# Designing a minibinder against a bacterial YbaK domain protein

The target is a bacterial YbaK/aminoacyl-tRNA synthetase-associated domain-containing protein.

Target sequence: MQSSHPPIVSTTTERIMSLLDSAGVPYRCIEHPVVRTSEEAARVRGTPLEIGGKSLLFKIGKKSDFCLFVVSAALRTDNRPMRRFLGVQKLRFARREELLSHTGLEPGCVPPFGAPIFDLPLYVDERLAAGEEIAFTAADHRMSIRMKMADYLTVANPTGVFAFSRA

Starting binder sequence: MEASDFTYKDYDEGVLTLETENGRDIYIEIVDEDEMYILENGFQLDPEDPEFREKILKILRKVR

Nothing here has been measured: all structures and effects on binding are computer predictions.

## The strands facing the target's Arg92 to Arg96

The first step pairs V15W with L39F. The binder's Val15 rests against the target's Arg92 and Arg95, and Leu39 against its Phe93 and Arg96. The modelled interface deteriorates sharply, and no reliable placement of the binder emerges. The larger aromatic side chains may crowd these sites, though either could be responsible.

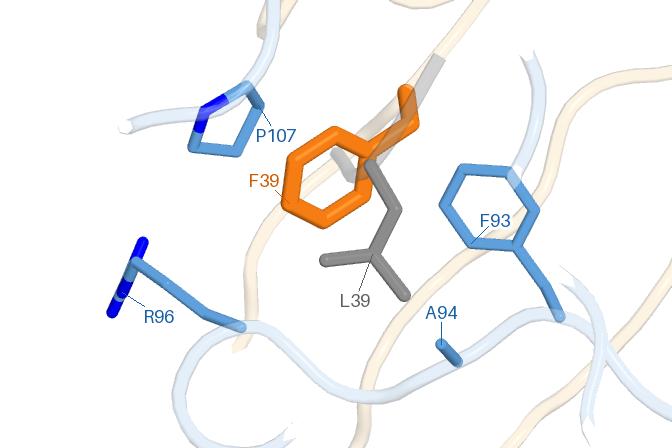
L39F near the target's Phe93, Ala94, Arg96 and Pro107, with the old side chain gray, the new one orange and target residues blue. The close-ups each come from a single predicted structure, whose polar contacts are dashed; the description keeps to bonds found in a majority of the models.

Next comes L39I alone, again replacing the leucine that touches the target's Phe93 and Arg96. The swap is predicted to be very harmful, leaving the binding position uncertain. Isoleucine is equally large and hydrophobic but branches closer to the backbone, so leucine's particular shape probably matters.

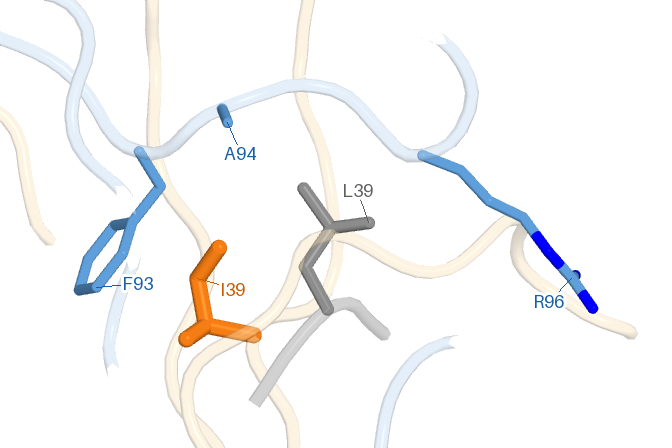
L39I beside the target's Phe93, Ala94 and Arg96.

Step three combines V15D, D25Q and E29W. Val15 contacts the target's Arg92 and Arg95, while Asp25 only grazes its Arg76, Thr77 and Asn79. Glu29 lies against the target's Arg95 near Glu97, and forms both a salt bridge with Arg96 and a hydrogen bond to that residue's backbone. The variant is expected to be a much weaker binder, with no dependable docking. Lost packing or polar contacts could each explain this.

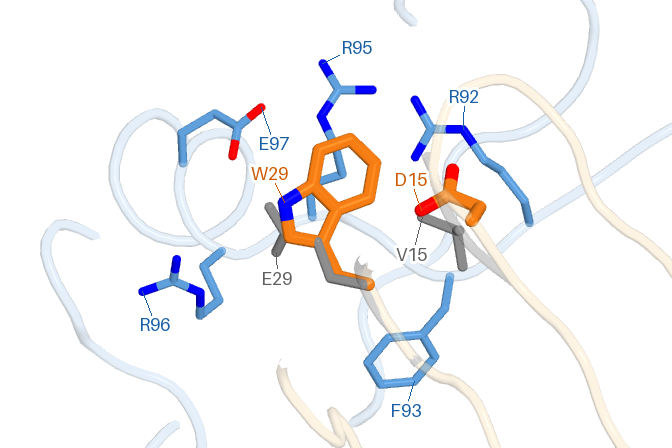
E29W and V15D, overlaid on the earlier pose, with the target's Arg92, Phe93, Arg95 and Arg96.

E29V and Y37E replace two binder residues that meet the target's Arg96, the glutamate through polar bonds and the tyrosine through packing. This pair is predicted to bind far worse, and its placement is unresolved. Plausibly, a new acid nearby cannot replace both the original hydrogen bond and the aromatic surface.

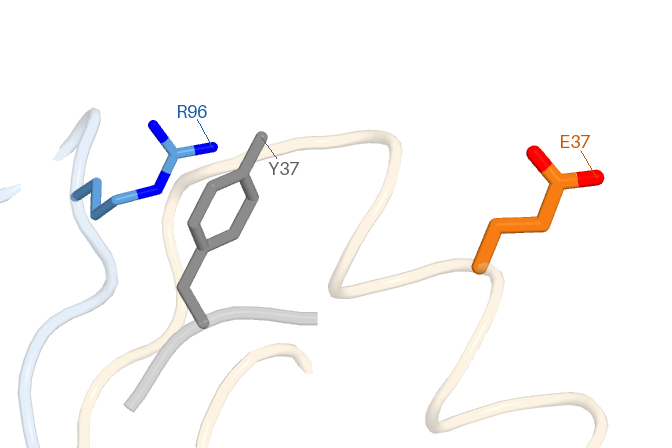
Y37E, overlaid on the earlier pose, with the target's Arg96.

## The edges at the target's Lys90 and Arg76

Step five makes D12G, E13K and R24I. Asp12 forms a salt bridge with the target's Lys90, and Glu13 with its Lys59 and Arg92; both also lean on Arg92. Glu13 adds a backbone hydrogen bond to the target's Arg95, and the binder's Arg24 lies against the target's Arg76. The modelled interface deteriorates severely, with no credible pose. Removing two acids from beside a basic patch is a likely cause.

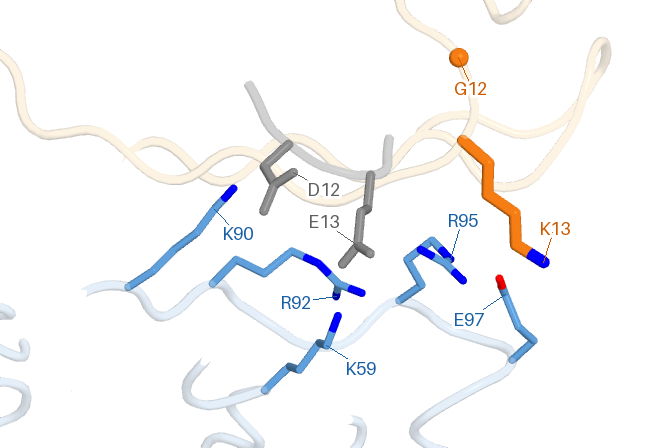
E13K and D12G, overlaid on the earlier pose, with the target's Lys59, Lys90, Arg92 and Arg95.

R24D arrives with L57K and K62E. The binder's Arg24 touches the target's Arg76, whereas Leu57 and Lys62, on the binder's helix, make no lasting contact. The modelled interface improves, and this becomes the parent sequence. Asp24 keeps the packing and adds a salt bridge to the target's Arg76, which also gains a backbone hydrogen bond from the binder's Asn22. Turning repulsion into attraction is an appealing explanation, but the helix swaps, still out of contact, may contribute.

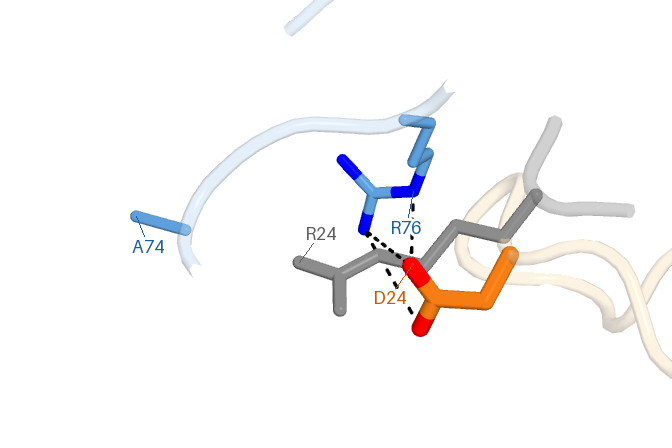
R24D with the target's Ala74 and Arg76.

## The central strands and their acidic flank

E29K and L39Y change the glutamate bonded to the target's Arg96 and the leucine now nestled against its Phe93, Arg95 and Arg96. Together they are predicted to be very harmful, and no convincing complex forms. Lysine would bring positive charge toward arginines, and tyrosine may not fit leucine's space.

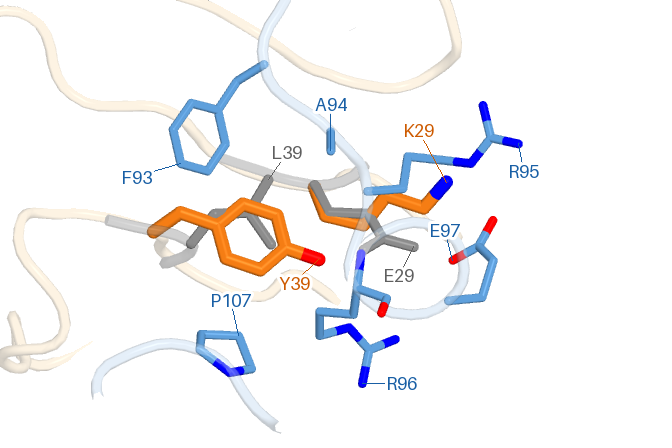
L39Y and E29K, overlaid on the earlier pose, with the target's Phe93, Arg95, Arg96 and Glu97.

Step eight tries D12E and E13V, at the acids paired with the target's Lys90 and with its Lys59 and Arg92, respectively. The result is expected to be a far weaker binder, without a trustworthy pose. Position 12 keeps its charge, so suspicion falls on valine's inability to form salt bridges, although the longer Glu12 could also fit poorly.

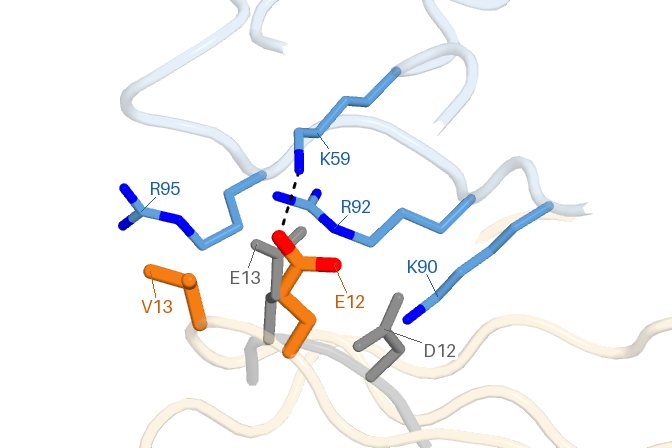
E13V and D12E with the target's Lys59, Lys90, Arg92 and Arg95.

With Y27F and E29Y, the binder changes the tyrosine lying on the target's Phe58 and Phe93 and the glutamate at its Arg95 and Arg96. The modelled interface deteriorates greatly, and the docking becomes uncertain. Y27F removes only a hydroxyl, making position 29 the likelier cause, but the two are not separated.

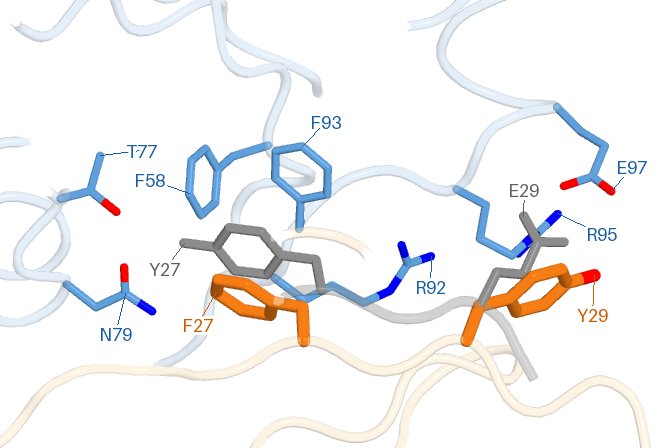
E29Y and Y27F with the target's Phe58, Arg92, Phe93 and Arg95.

E13I, Y27A and Y37F follow. Glu13 bridges the target's Lys59 and Arg92, Tyr27 covers its Phe58 and Phe93, and Tyr37 touches its Arg96. The variant is predicted to bind much worse and finds no clear position. Giving up both a charge and an aromatic ring probably costs too much, so little can be concluded about Y37F.

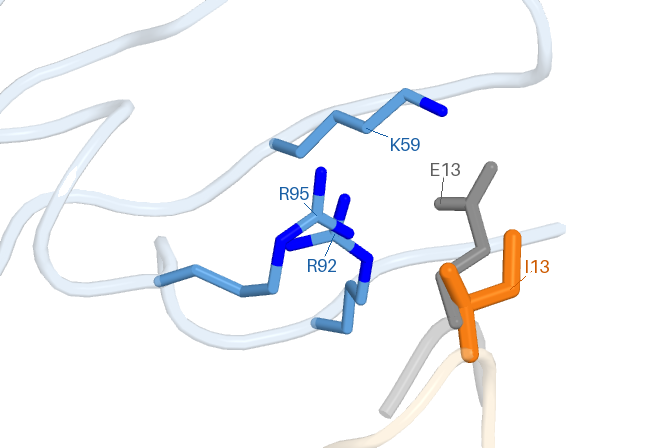
E13I, overlaid on the earlier pose, with the target's Lys59, Arg92 and Arg95.

## Around the binder's fourth strand and its adjoining loop

E35K reverses the charge of a binder residue with no steady target contact. The swap is predicted to be helpful and joins the parent sequence. Lys35 makes no contact either, while the binder's Glu29 loses both its salt bridge with the target's Arg96 and its unfavorable closeness to Glu97. These changes do not clearly explain the gain.

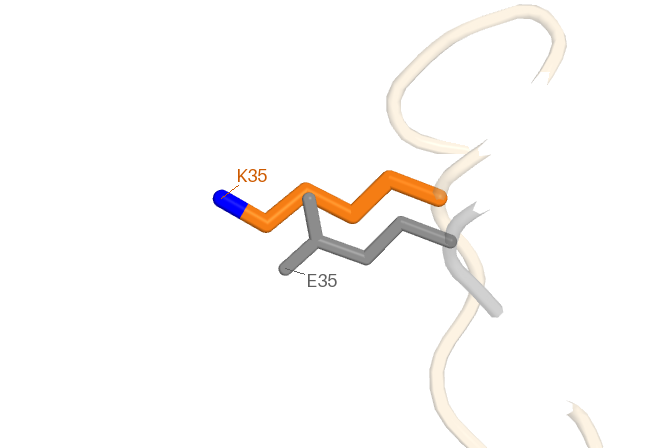
E35K, with no target residue close enough to draw.

Q44D alters a loop residue that likewise has no regular partner on the target. This variant is expected to be a weaker binder. Asp44 stays out of contact; the binder's Asn41 now touches the target's Arg76, and Asp12 stops packing on the target's Arg92. A small readjustment of the binder may be responsible.

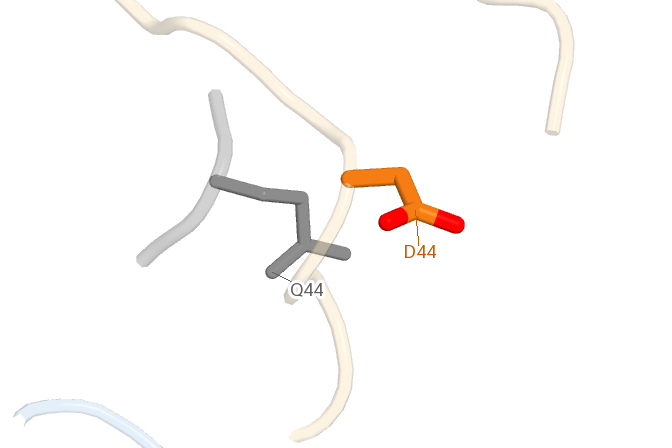
Q44D, with no target residue close enough to draw.

In the same loop, G42P replaces a glycine that makes no consistent target contact. The modelled interface deteriorates. Pro42 gains no steady partner, and although the binder's Gln44 reaches the target's Thr37, Glu40 comes away from the target's Leu56. Proline restricts the backbone, so the loop may need glycine's freedom.

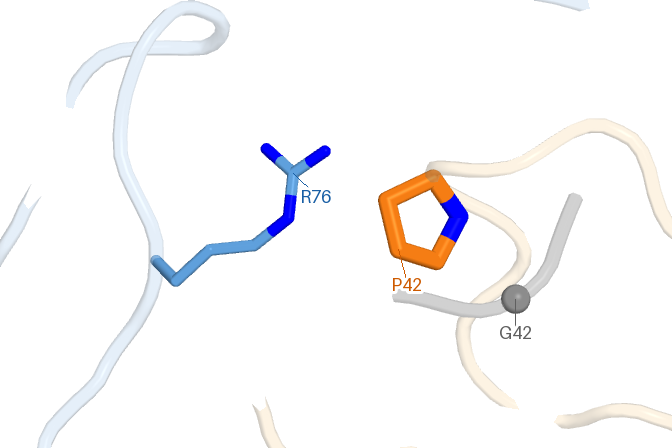
G42P near the target's Arg76, with the old binder overlaid on the new pose.

Step fourteen combines G42P with V31I, both at positions lacking steady target contacts. The pair is predicted to bind far worse. Ile31 remains out of contact, while Pro42 now touches the target's Arg76. The binder's Asp12 gains a salt bridge to the target's Arg92, but Asp12 and Glu13 lose their packing there, and Glu40 leaves the target's Phe93. The binder's Lys9 and Glu13 also approach like charges, the target's Arg83 and Glu98. A stiffened loop may again be unsettling the fit.

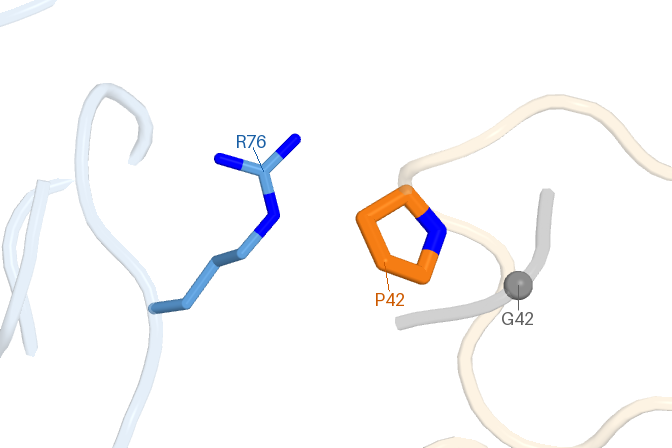
G42P and the target's Arg76, with the old binder overlaid on the new pose.

## Polar contacts across the sheet

E13M, N22D and D25Y come together. Glu13 pairs with the target's Lys59 and Arg92, Asn22 has its backbone hydrogen bond with the target's Arg76, and Asp25 brushes its Thr77 and Arg166. The combination is predicted to be very harmful, with no settled pose. As in the other swaps of Glu13, lost negative charge is a plausible contributor.

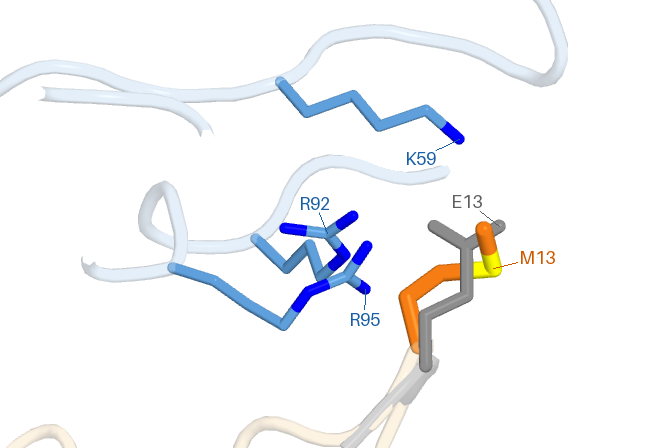
E13M, overlaid on the earlier pose, with the target's Lys59, Arg92 and Arg95.

Step sixteen makes D12M, E29Y and Y37I. Asp12 pairs with the target's Lys90, Glu29 touches its Arg95 and bonds to the backbone of Arg96, and Tyr37 rests on Arg96. The modelled interface deteriorates drastically, and the binder cannot be placed reliably. Hydrophobic replacements probably serve poorly where the acids made polar bonds.

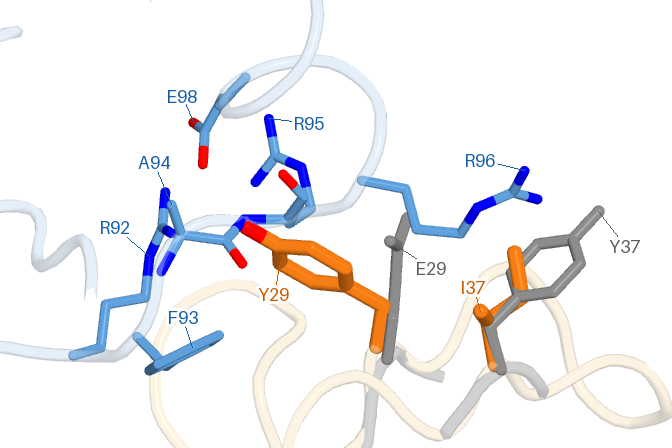
E29Y and Y37I, overlaid on the earlier pose, with the target's Phe93, Arg95 and Arg96.

E2K accompanies N22D. Glu2 has no steady target contact, while Asn22 bonds to the target's Arg76. This design is expected to be a much weaker binder. Lys2 touches nothing consistently, Asp22 makes its backbone hydrogen bond with the target's Arg166 instead, and the binder's Glu40 loses the target's Phe93. The change of partner suggests a disturbed fit, though neither swap is isolated.

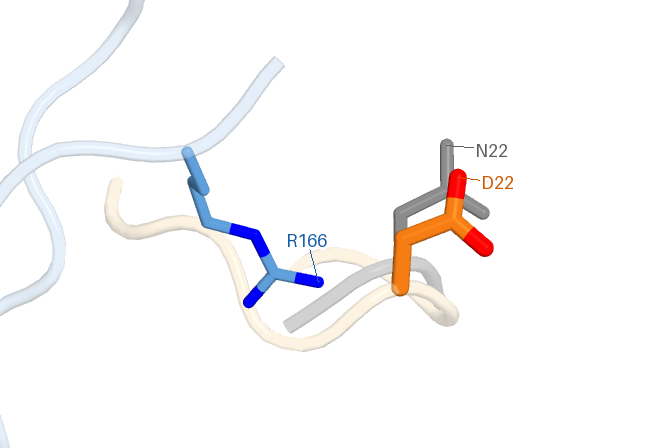
N22D with the target's Arg166, the old binder overlaid on the new pose.

## The periphery and the hydrophobic center

V31I is now paired with L45Y; neither original residue steadily touches the target. The variant is predicted to bind better and becomes the parent sequence. The new side chains also stay clear, but the binder's Asp25 gains a salt bridge with the target's Arg166, and Phe43 settles against the target's Pro107. The benefit seems indirect and cannot be assigned to either swap. Evidently Ile31 can be accommodated when Gly42 is retained.

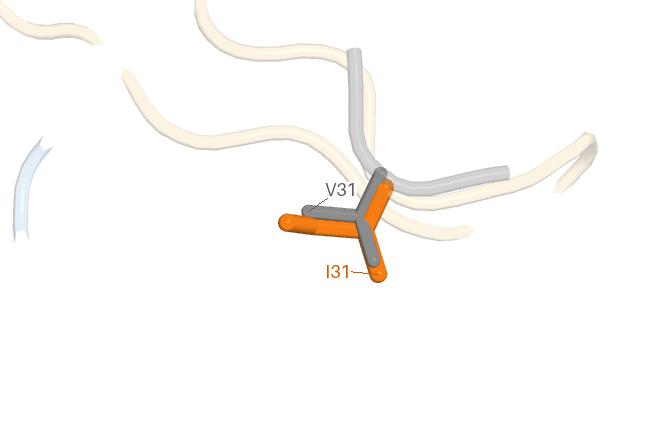
V31I, with no target residue close enough to draw.

Step nineteen brings K9R, E29M and L39E. The binder's Lys9 sits near the target's like-charged Arg166, Glu29 meets its Arg95 and Arg96, and Leu39 contacts both arginines and Phe93. The modelled interface deteriorates heavily, and the binder shifts. Met29 and Glu39 touch the target's Phe93, Glu39 pairs with its Arg96, and the binder's Arg9 approaches the target's Arg83. Asp12 trades the target's Lys90 for Lys59, leaving Lys90 to Asp10, while Glu13's packing and Asn22's hydrogen bond disappear. New salt bridges apparently cannot compensate for the original fit.

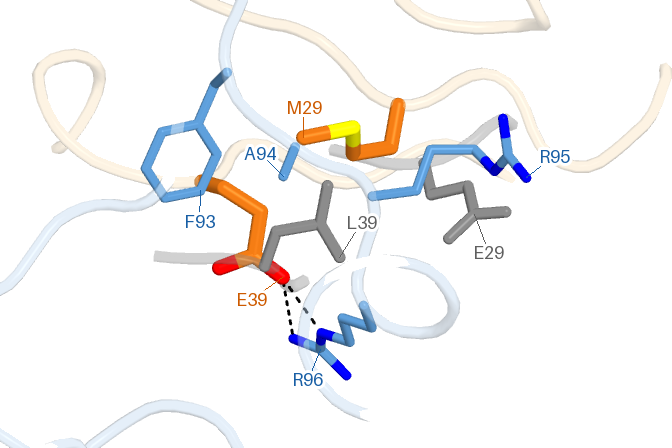
L39E and E29M with the target's Phe93, Ala94, Arg95 and Arg96.

## What this target wants

The best design carries R24D, V31I, E35K, L45Y, L57K and K62E. It is predicted to bind far better than the start, with a confidently modelled interface.

Final binder sequence: MEASDFTYKDYDEGVLTLETENGDDIYIEIIDEDKMYILENGFQYDPEDPEFREKIKKILREVR

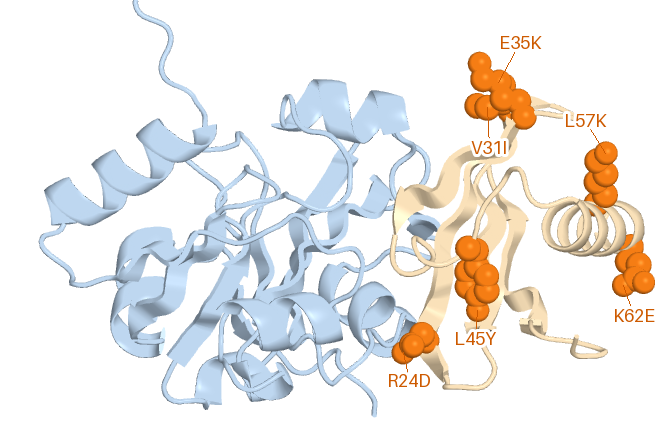
The whole final complex, with the target pale blue, the binder pale orange and side chains differing from the start as orange spheres.

The predictions favor a hydrophobic center flanked by acids. The binder's Tyr27 covers the target's Phe58 and Phe93, and Leu39 fits against its Phe93, Arg95 and Arg96. Val15 and Tyr37 pack on the target's arginines, Glu40 on its Leu56 and Phe93, and Phe43 on its Arg36, Pro107 and Gly108.

Around these, binder acids meet target bases: Asp12 with Lys90, Glu13 with Lys59 and Arg92, Asp24 with Arg76, and Asp25 with Arg166. Hydrogen bonds join the binder's Asn22, Glu29 and Asn41 to the target's Arg76, Arg96 backbone and Lys54, respectively.

The predictions argue against replacing Leu39, even with isoleucine, and against Pro42 or Asp44. They also favor keeping Glu13 and Glu29, although those were only changed alongside other residues. Extra negative charge is not automatically useful: it appears to need a suitably placed partner and an undisturbed central fit.